The site on this AsnC family transcriptional regulator, from the Terrabacteria group, poses a problem of mixed chemistry. Its helices and loops carry leucine, methionine and proline among many acidic residues, so a binder has to cover nonpolar surface without stranding charged groups away from water.

Target sequence: MITAFVMIQARRELIPETGEAIAELPGVAEVYSVTGEWDLIALLRLTDFEQLDDVVTMGLRKMPGVERTQTFLAFRAYPKKLLEQGFGLGSEAIE

Starting binder, a 123-residue nanobody: EVQLLESGGGEVQPGGSLRLSCAASGFTYRTLFESWYRQAPGKQREWVSIITQRGTTLYAESVKGRFTISRDNAKNTLYLQMSSLRAEDTAVYYCARLELLGSSPFGPLYLYWGQGTLVTVKP

Folding the sequences together gives this model.
């Protein structure tokens, strides 16, 4: 599983439609409108780097509303630790 | 492999209307986007309109309100209804189709192009 964040500058008048279209691409999990210098952020969940390159090059950059992209490949995630369900059954010891 | 053939081009007076068609034939996998581009003499090819699989449409500002993209999935045909035509709309119009190839949800993407159809709006 590869996670990437693609920052997207889109034509101002087309931001909502561009976001909707990007969300239809394979491997795109979510698309957000954001504040700041970028207009949209796409969260990609992919199986390999070849798929990442394909989606960005043929999907995103061929999208007429997309003017510029910058891709950040995630190396490591820091998820919030979830509380256990309160069962406490069985040992959770390190093997 | 999909093949695209545009039709419906021709000469028209200013303020007139035309409907372009793009018939797809051959094998298709999963079409993600269908689009129209145009190229005027001495200019770069420019995007005109796109329709997505779910029906989201986008238009270039220069044609918004005058052109309408649509498709007929039963006929595997893409349309561009052009109204209120102006001299600056004179161009060769191309359809394009972005396909997800293969039987896998992870197959490669490929962009297919038609041969083009000429639209001339008389001065």
């Amino acid at each position: 599983m590869i996670t990437a964040f693609v920052m997207i500058q889109a034509r101002r008048e087309l931001i909502p439609e561009t976001g909707e279209a990007i969300a239809e691409l394979p491997g795109v999990a979510e698309v957000y409108s954001v504040t700041g210098e970028w207009d949209l952020i796409a969260l990609l969940r992919l199986t390999d780097f070849e798929q990442l390159d394909d989606v960005v090059t043929m999907g995103l950059r061929k999208m007429p509303g997309v003017e510029r992209t910058q891709t950040f490949l995630a190396f490591r995630a820091y998820p919030k630790k979830l509380l256990e369900q309160g069962f406490g059954l069985g040992s959770e010891a390190i093997e | 492999e999909v093949q695209l053939l545009e039709s419906g081009g021709g000469e028209v007076q200013p303020g007139g209307s035309l409907r372009l068609s793009c018939a797809a034939s051959g094998f298709t996998y999963r079409t993600l986007f269908e689009s129209w581009y145009r190229q005027a003499p001495g200019k770069q090819r420019e995007w005109v309109s796109i329709i997505t699989q779910r029906g989201t449409t986008l238009y270039a500002e220069s044609v918004k309100g005058r052109f309408t993209i649509s498709r007929d999935n039963a006929k595997n045909t893409l349309y561009l209804q052009m109204s209120s035509l102006r001299a600056e709309d004179t161009a060769v119009y191309y359809c394009a189709r972005l396909e997800l190839l293969g039987s896998s949800p992870f197959g490669p993407l490929y962009l297919y192009w038609g041969q083009g159809t000429l639209v001339t709006v008389k001065p």

All structures and binding effects here come from computation, not from measurement. Residues are numbered sequentially along each chain, not by an antibody scheme, and CDR1 to CDR3 are the nanobody's binding loops.

The first design places F106P in CDR3. The starting nanobody cannot be positioned reliably on the target, so Phe106 has no assignable partners. Computed binding goes down. The variant's placement is also uncertain, leaving no contacts to explain the drop.

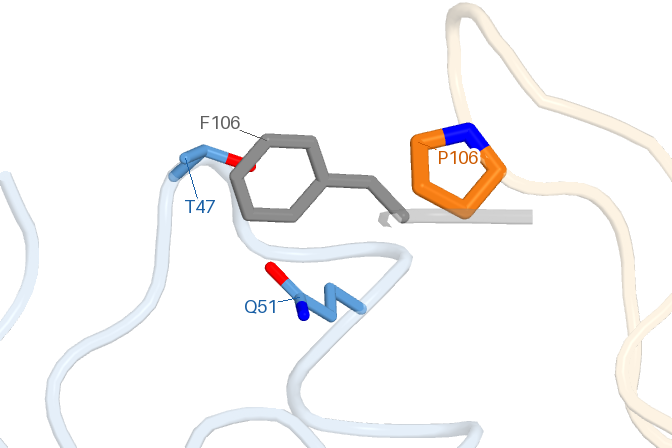
F106P is shown near target Thr47 and Gln51, with the old side chain gray, the new one orange and target residues blue. These views use one predicted model apiece and draw its polar contacts as dashes; the description keeps to bonds found in a majority of the models.

T52R+Y110V changes a CDR2 threonine and a CDR3 tyrosine of the starting nanobody, neither with known contacts. The pair lowers computed binding. No dependable pose emerges, and the effect of adding a charge cannot be separated from that of removing a ring.

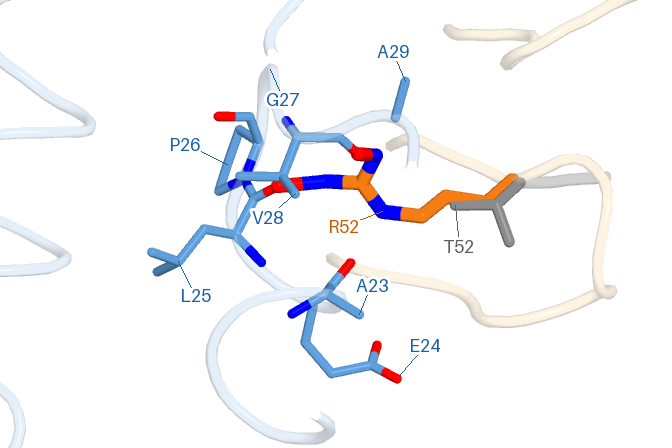
T52R is shown near target Glu24, Leu25 and Pro26, with the old binder overlaid on the new pose.

L109I moves the branch point of a CDR3 leucine whose partners are likewise undefined. Computed binding falls, and with the binding mode unresolved, no structural cause can be given.

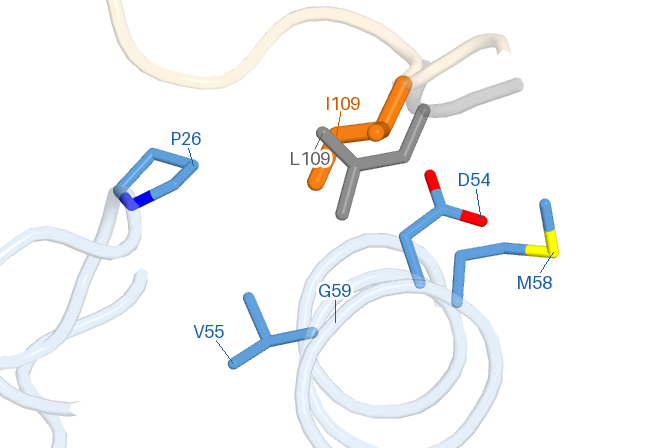
L109I appears with target Pro26, Asp54, Val55 and Met58.

F106L+L109V shrinks both of these unplaced CDR3 side chains while keeping them nonpolar. Again computed binding goes down. The complex remains too uncertain to interpret, and the starting sequence stays the best design so far.

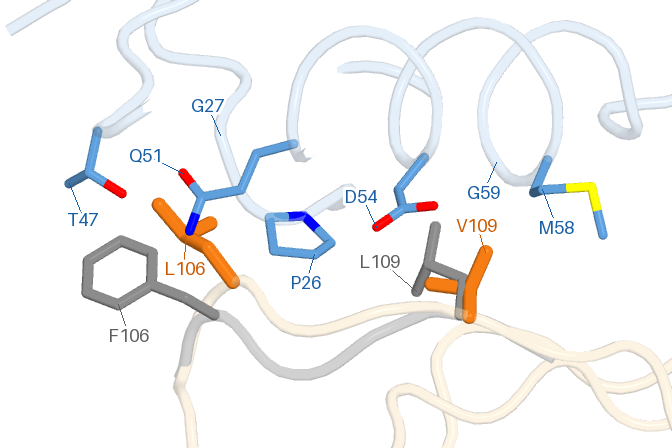
F106L+L109V is drawn with target Pro26, Thr47, Gln51, Asp54 and Met58.

R54L+T56V replaces a charged and a polar CDR2 residue, both without assignable contacts, with nonpolar ones. Computed binding goes up, and both substitutions are carried forward. The nanobody now adopts a credible pose: Leu54 lies against target Glu24 and hydrogen-bonds to it through the binder's backbone, while Val56 rests on target Glu17 and Glu20. The new side chains may suit the methylene stems of these helical glutamates, though neither can be credited alone.

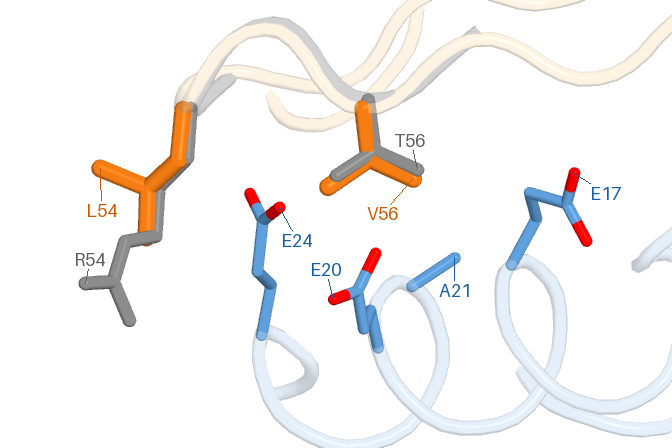
R54L+T56V is shown beside target Glu17, Glu20, Ala21 and Glu24.

In CDR1, F33W enlarges a ring that sits against target Leu25 and Met63. Computed binding is essentially unchanged, and Phe33 stays. Tryptophan keeps both partners and also reaches target Gly59, suggesting that the patch has room for a larger ring but gains little from it.

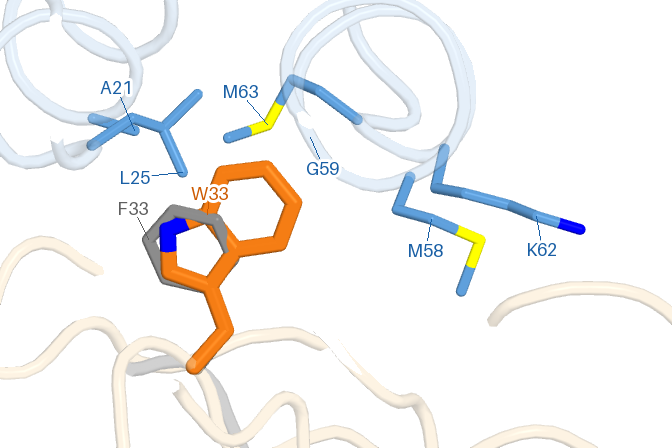
F33W is shown among target Leu25, Gly59 and Met63.

I50M alters a CDR2 isoleucine that only grazes target Pro64. Computed binding rises sharply, and this becomes the best design so far. Met50 now lies against Pro64, probably because its longer, unbranched chain can reach a ring that the β-branched isoleucine cannot cover.

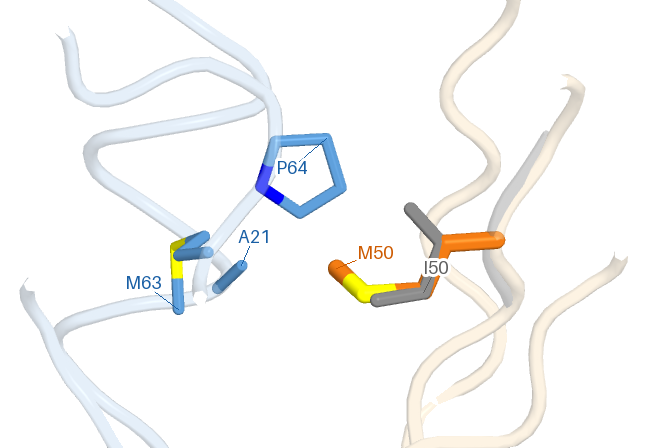
I50M appears with target Ala21, Met63 and Pro64.

F106W+P108A changes CDR3, where Phe106 contacts target Thr47 and Gln51 and Pro108 brushes target Asp54. The result is a drop in computed binding. Trp106 keeps Gln51 but loses Thr47, and Ala108 remains marginal. Either a poorer fit of the larger ring or a looser loop without proline could be responsible.

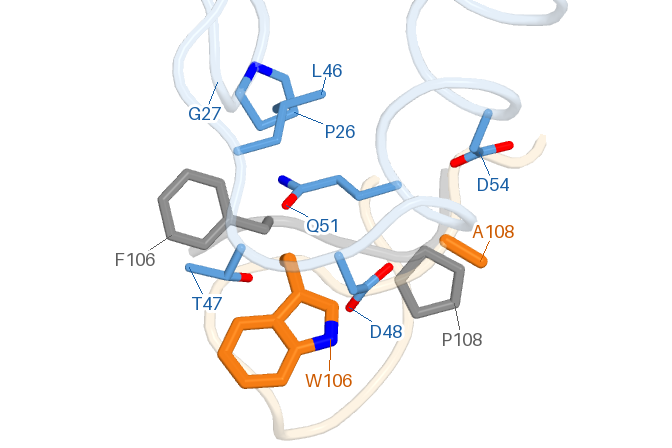
F106W+P108A is drawn with target Thr47, Gln51 and Asp54.

L109Y replaces a leucine that nestles against target Pro26, Asp54 and Met58 and makes a backbone hydrogen bond to Asp54. Computed binding goes down steeply. Tyr109 touches Met58 and Gly59 but gives up Pro26 and Asp54, hydrogen bond included, and a new contact between binder Met50 and target Met63 does not compensate. The ring is probably too bulky for the loop to keep its position.

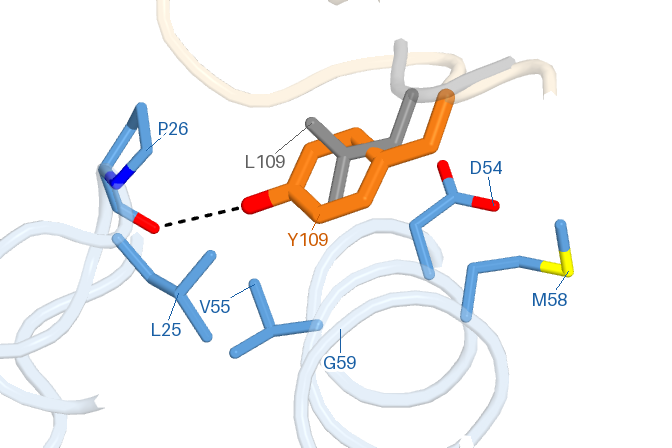
L109Y is shown among target Pro26, Asp54, Met58 and Gly59.

F106P+L111W exchanges the phenylalanine on target Thr47 and Gln51 and a CDR3 leucine that scarcely reaches target Met58 and Lys62. Computed binding increases, and both substitutions are kept. Pro106 meets target Pro26 and forms a backbone hydrogen bond to Gln51, while Trp111 lies along Lys62 and hydrogen-bonds to the backbone of Met58. Elsewhere, binder Leu109 gains target Val55, and binder Leu32 loses Pro26. The indole offers a broad face and a donor that leucine lacks, and proline may steady the loop, but their shares are unknown. F106P alone is unfavorable in the starting nanobody, so either its effect depends on context or Trp111 outweighs it.

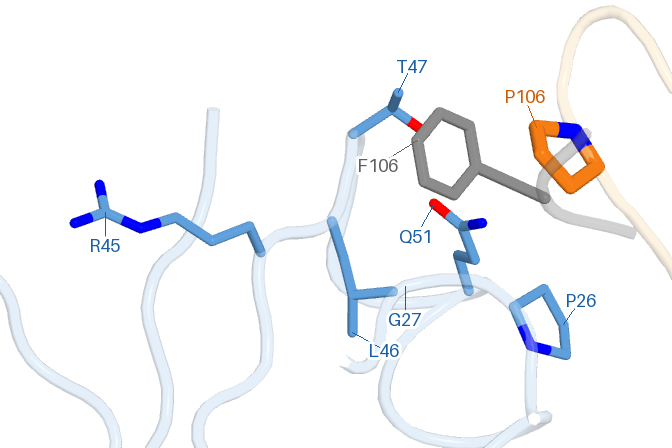
F106P appears with target Pro26, Thr47 and Gln51.

L54N puts a polar amide in place of the leucine on target Glu24. Computed binding holds level, and Leu54 is retained. Asn54 preserves both the contact and the backbone hydrogen bond, which suggests that this position does not require a nonpolar side chain.

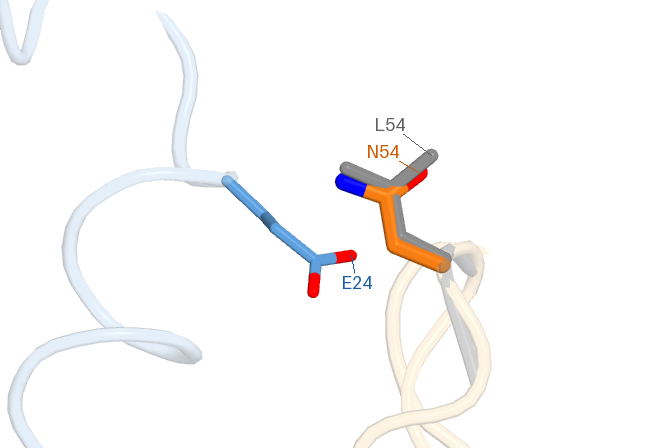
L54N is shown beside target Glu24.

P105Q+L109Y replaces a CDR3 proline at the fringe of target Thr47 and the leucine now seated on target Pro26, Asp54, Val55 and Met58. A large fall in computed binding follows. Gln105 makes only glancing contacts. Tyr109 touches target Leu25, Val55, Met58 and Gly59 and hydrogen-bonds to the Pro26 backbone, and binder Leu32, Met50 and Pro106 gain contacts, yet the bond to Asp54 is lost again. Given its effect alone, tyrosine is the likelier cause, and added contacts evidently need not mean a better fit.

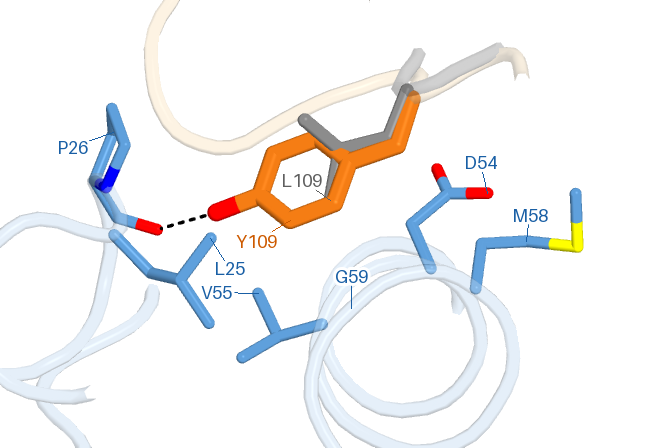
L109Y is drawn with target Leu25, Pro26, Asp54, Val55 and Met58.

L54K+V56R brings positive charge to the positions resting on target Glu24 and on target Glu17 and Glu20, respectively. Computed binding declines. Lys54 keeps the Glu24 interactions, and Arg56 forms salt bridges with Glu20 and Glu24 but leaves Glu17. Binder Glu61 also no longer sits near the like charge of target Glu13. These apparent gains may not repay the lost packing and the cost of desolvating and ordering long charged chains.

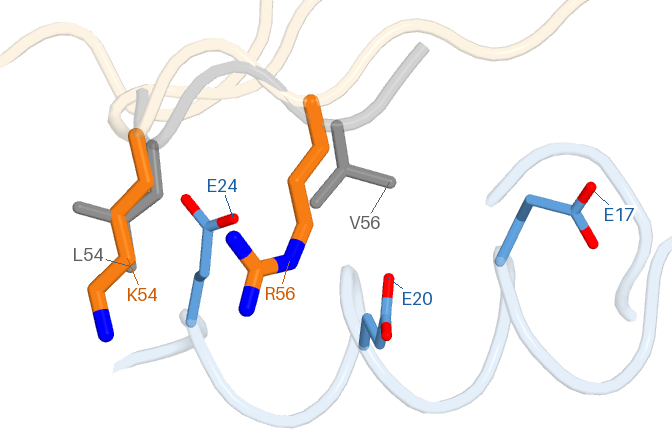
L54K+V56R appears with target Glu17, Glu20 and Glu24.

L54W+P105I enlarges the leucine on target Glu24 and replaces the proline that skims target Thr47. This design sends computed binding down. Trp54 keeps Glu24 and adds target Ala23, Ile105 only brushes target Pro26, and binder Pro106 settles against Gln51. The contacts do not account for the loss.

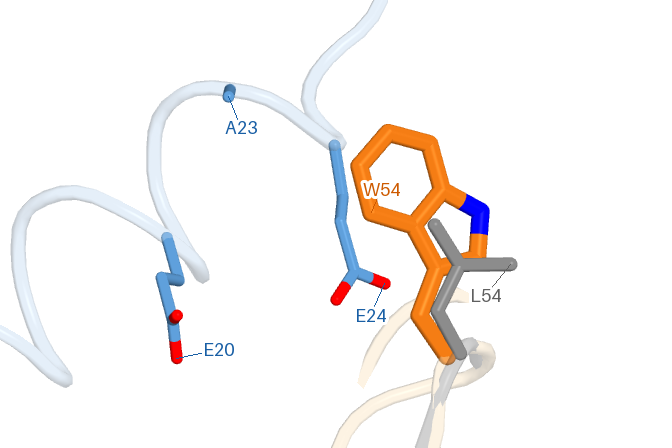
L54W is shown near target Glu20, Ala23 and Glu24.

L58I swaps a CDR2 leucine lying against target Glu17 for its isomer. Computed binding goes down, even though Ile58 keeps Glu17 and adds target Leu14. Branching nearer the backbone may fit less comfortably, but the contacts themselves show no cause.

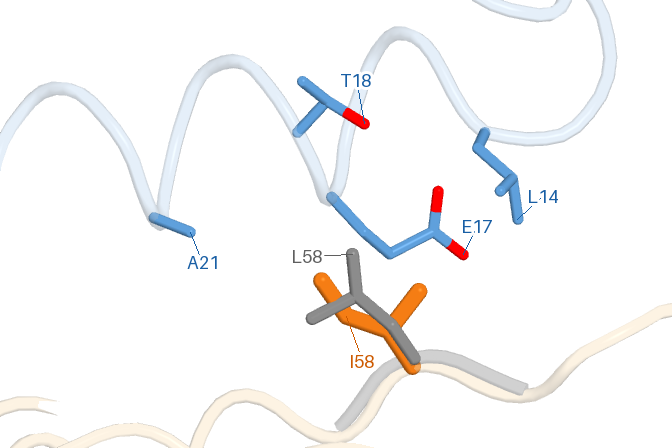
L58I is drawn with target Leu14, Glu17, Thr18 and Ala21.

L98G+L100F changes two CDR3 leucines, Leu98 in faint contact with target Leu25 and Met58, and Leu100 against target Pro26. Computed binding drops sharply. Phe100 still meets Pro26, but Gly98 has no lasting partner. Binder Phe33 loses target Ala21, and Leu109 loses Pro26 and its hydrogen bond to Asp54, although binder Leu32 gains Leu25. Glycine may remove internal support for the loop, or phenylalanine may displace its neighbors.

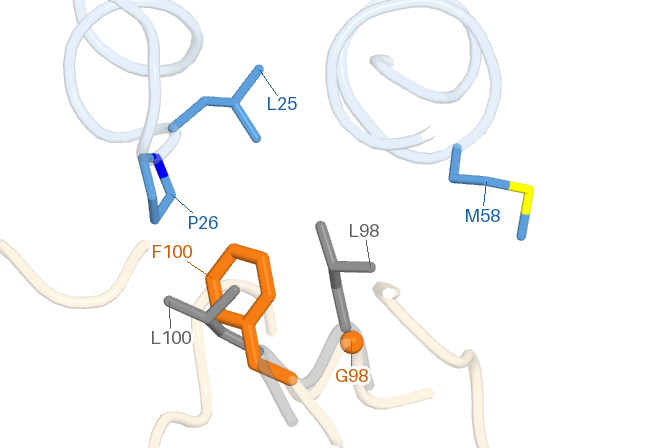
L98G+L100F appears with target Leu25, Pro26 and Met58.

The best design overall carries I50M+R54L+T56V+F106P+L111W. Its computed binding is far above that of the starting nanobody, and its interface is predicted with confidence.

Final sequence: EVQLLESGGGEVQPGGSLRLSCAASGFTYRTLFESWYRQAPGKQREWVSMITQLGVTLYAESVKGRFTISRDNAKNTLYLQMSSLRAEDTAVYYCARLELLGSSPPGPLYWYWGQGTLVTVKP

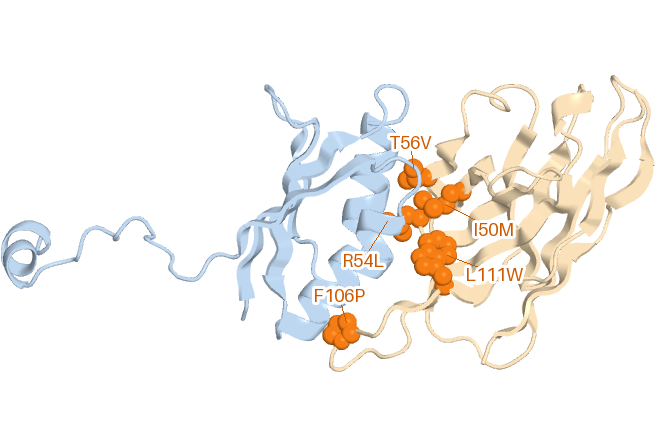
The whole final complex is shown with the target pale blue, the binder pale orange and side chains that differ from the start as orange spheres.

The predictions favor a binder that covers this target's nonpolar patches with well-sized side chains and meets Glu24 and Asp54 with hydrogen bonds from uncharged groups. A long, flexible methionine at binder position 50, against target Pro64, gives the clearest gain from a single substitution. Nearby, aromatic Phe33 covers target Ala21, Leu25 and Met63, and framework Trp47 covers Leu14 and Pro64. In CDR2, Thr52 and the backbones of residues 53 and 54 hydrogen-bond to target Glu24. Position 54 accepts leucine or asparagine, while Val56 and Leu58 supply modest aliphatic groups along the acidic helix.

In CDR3, the predictions favor leucine at 109 with its backbone bond to target Asp54, which is missing in every design with a large fall. They also favor keeping Leu98 and Leu100, and pairing Pro106 on target Pro26 with Trp111 at Met58 and Lys62. They disfavor tyrosine at 109, isoleucine at 58, the L98G+L100F pair, the tested pairs that remove Pro105 or Pro108, and lysine with arginine at 54 and 56, however inviting the acidic surface looks.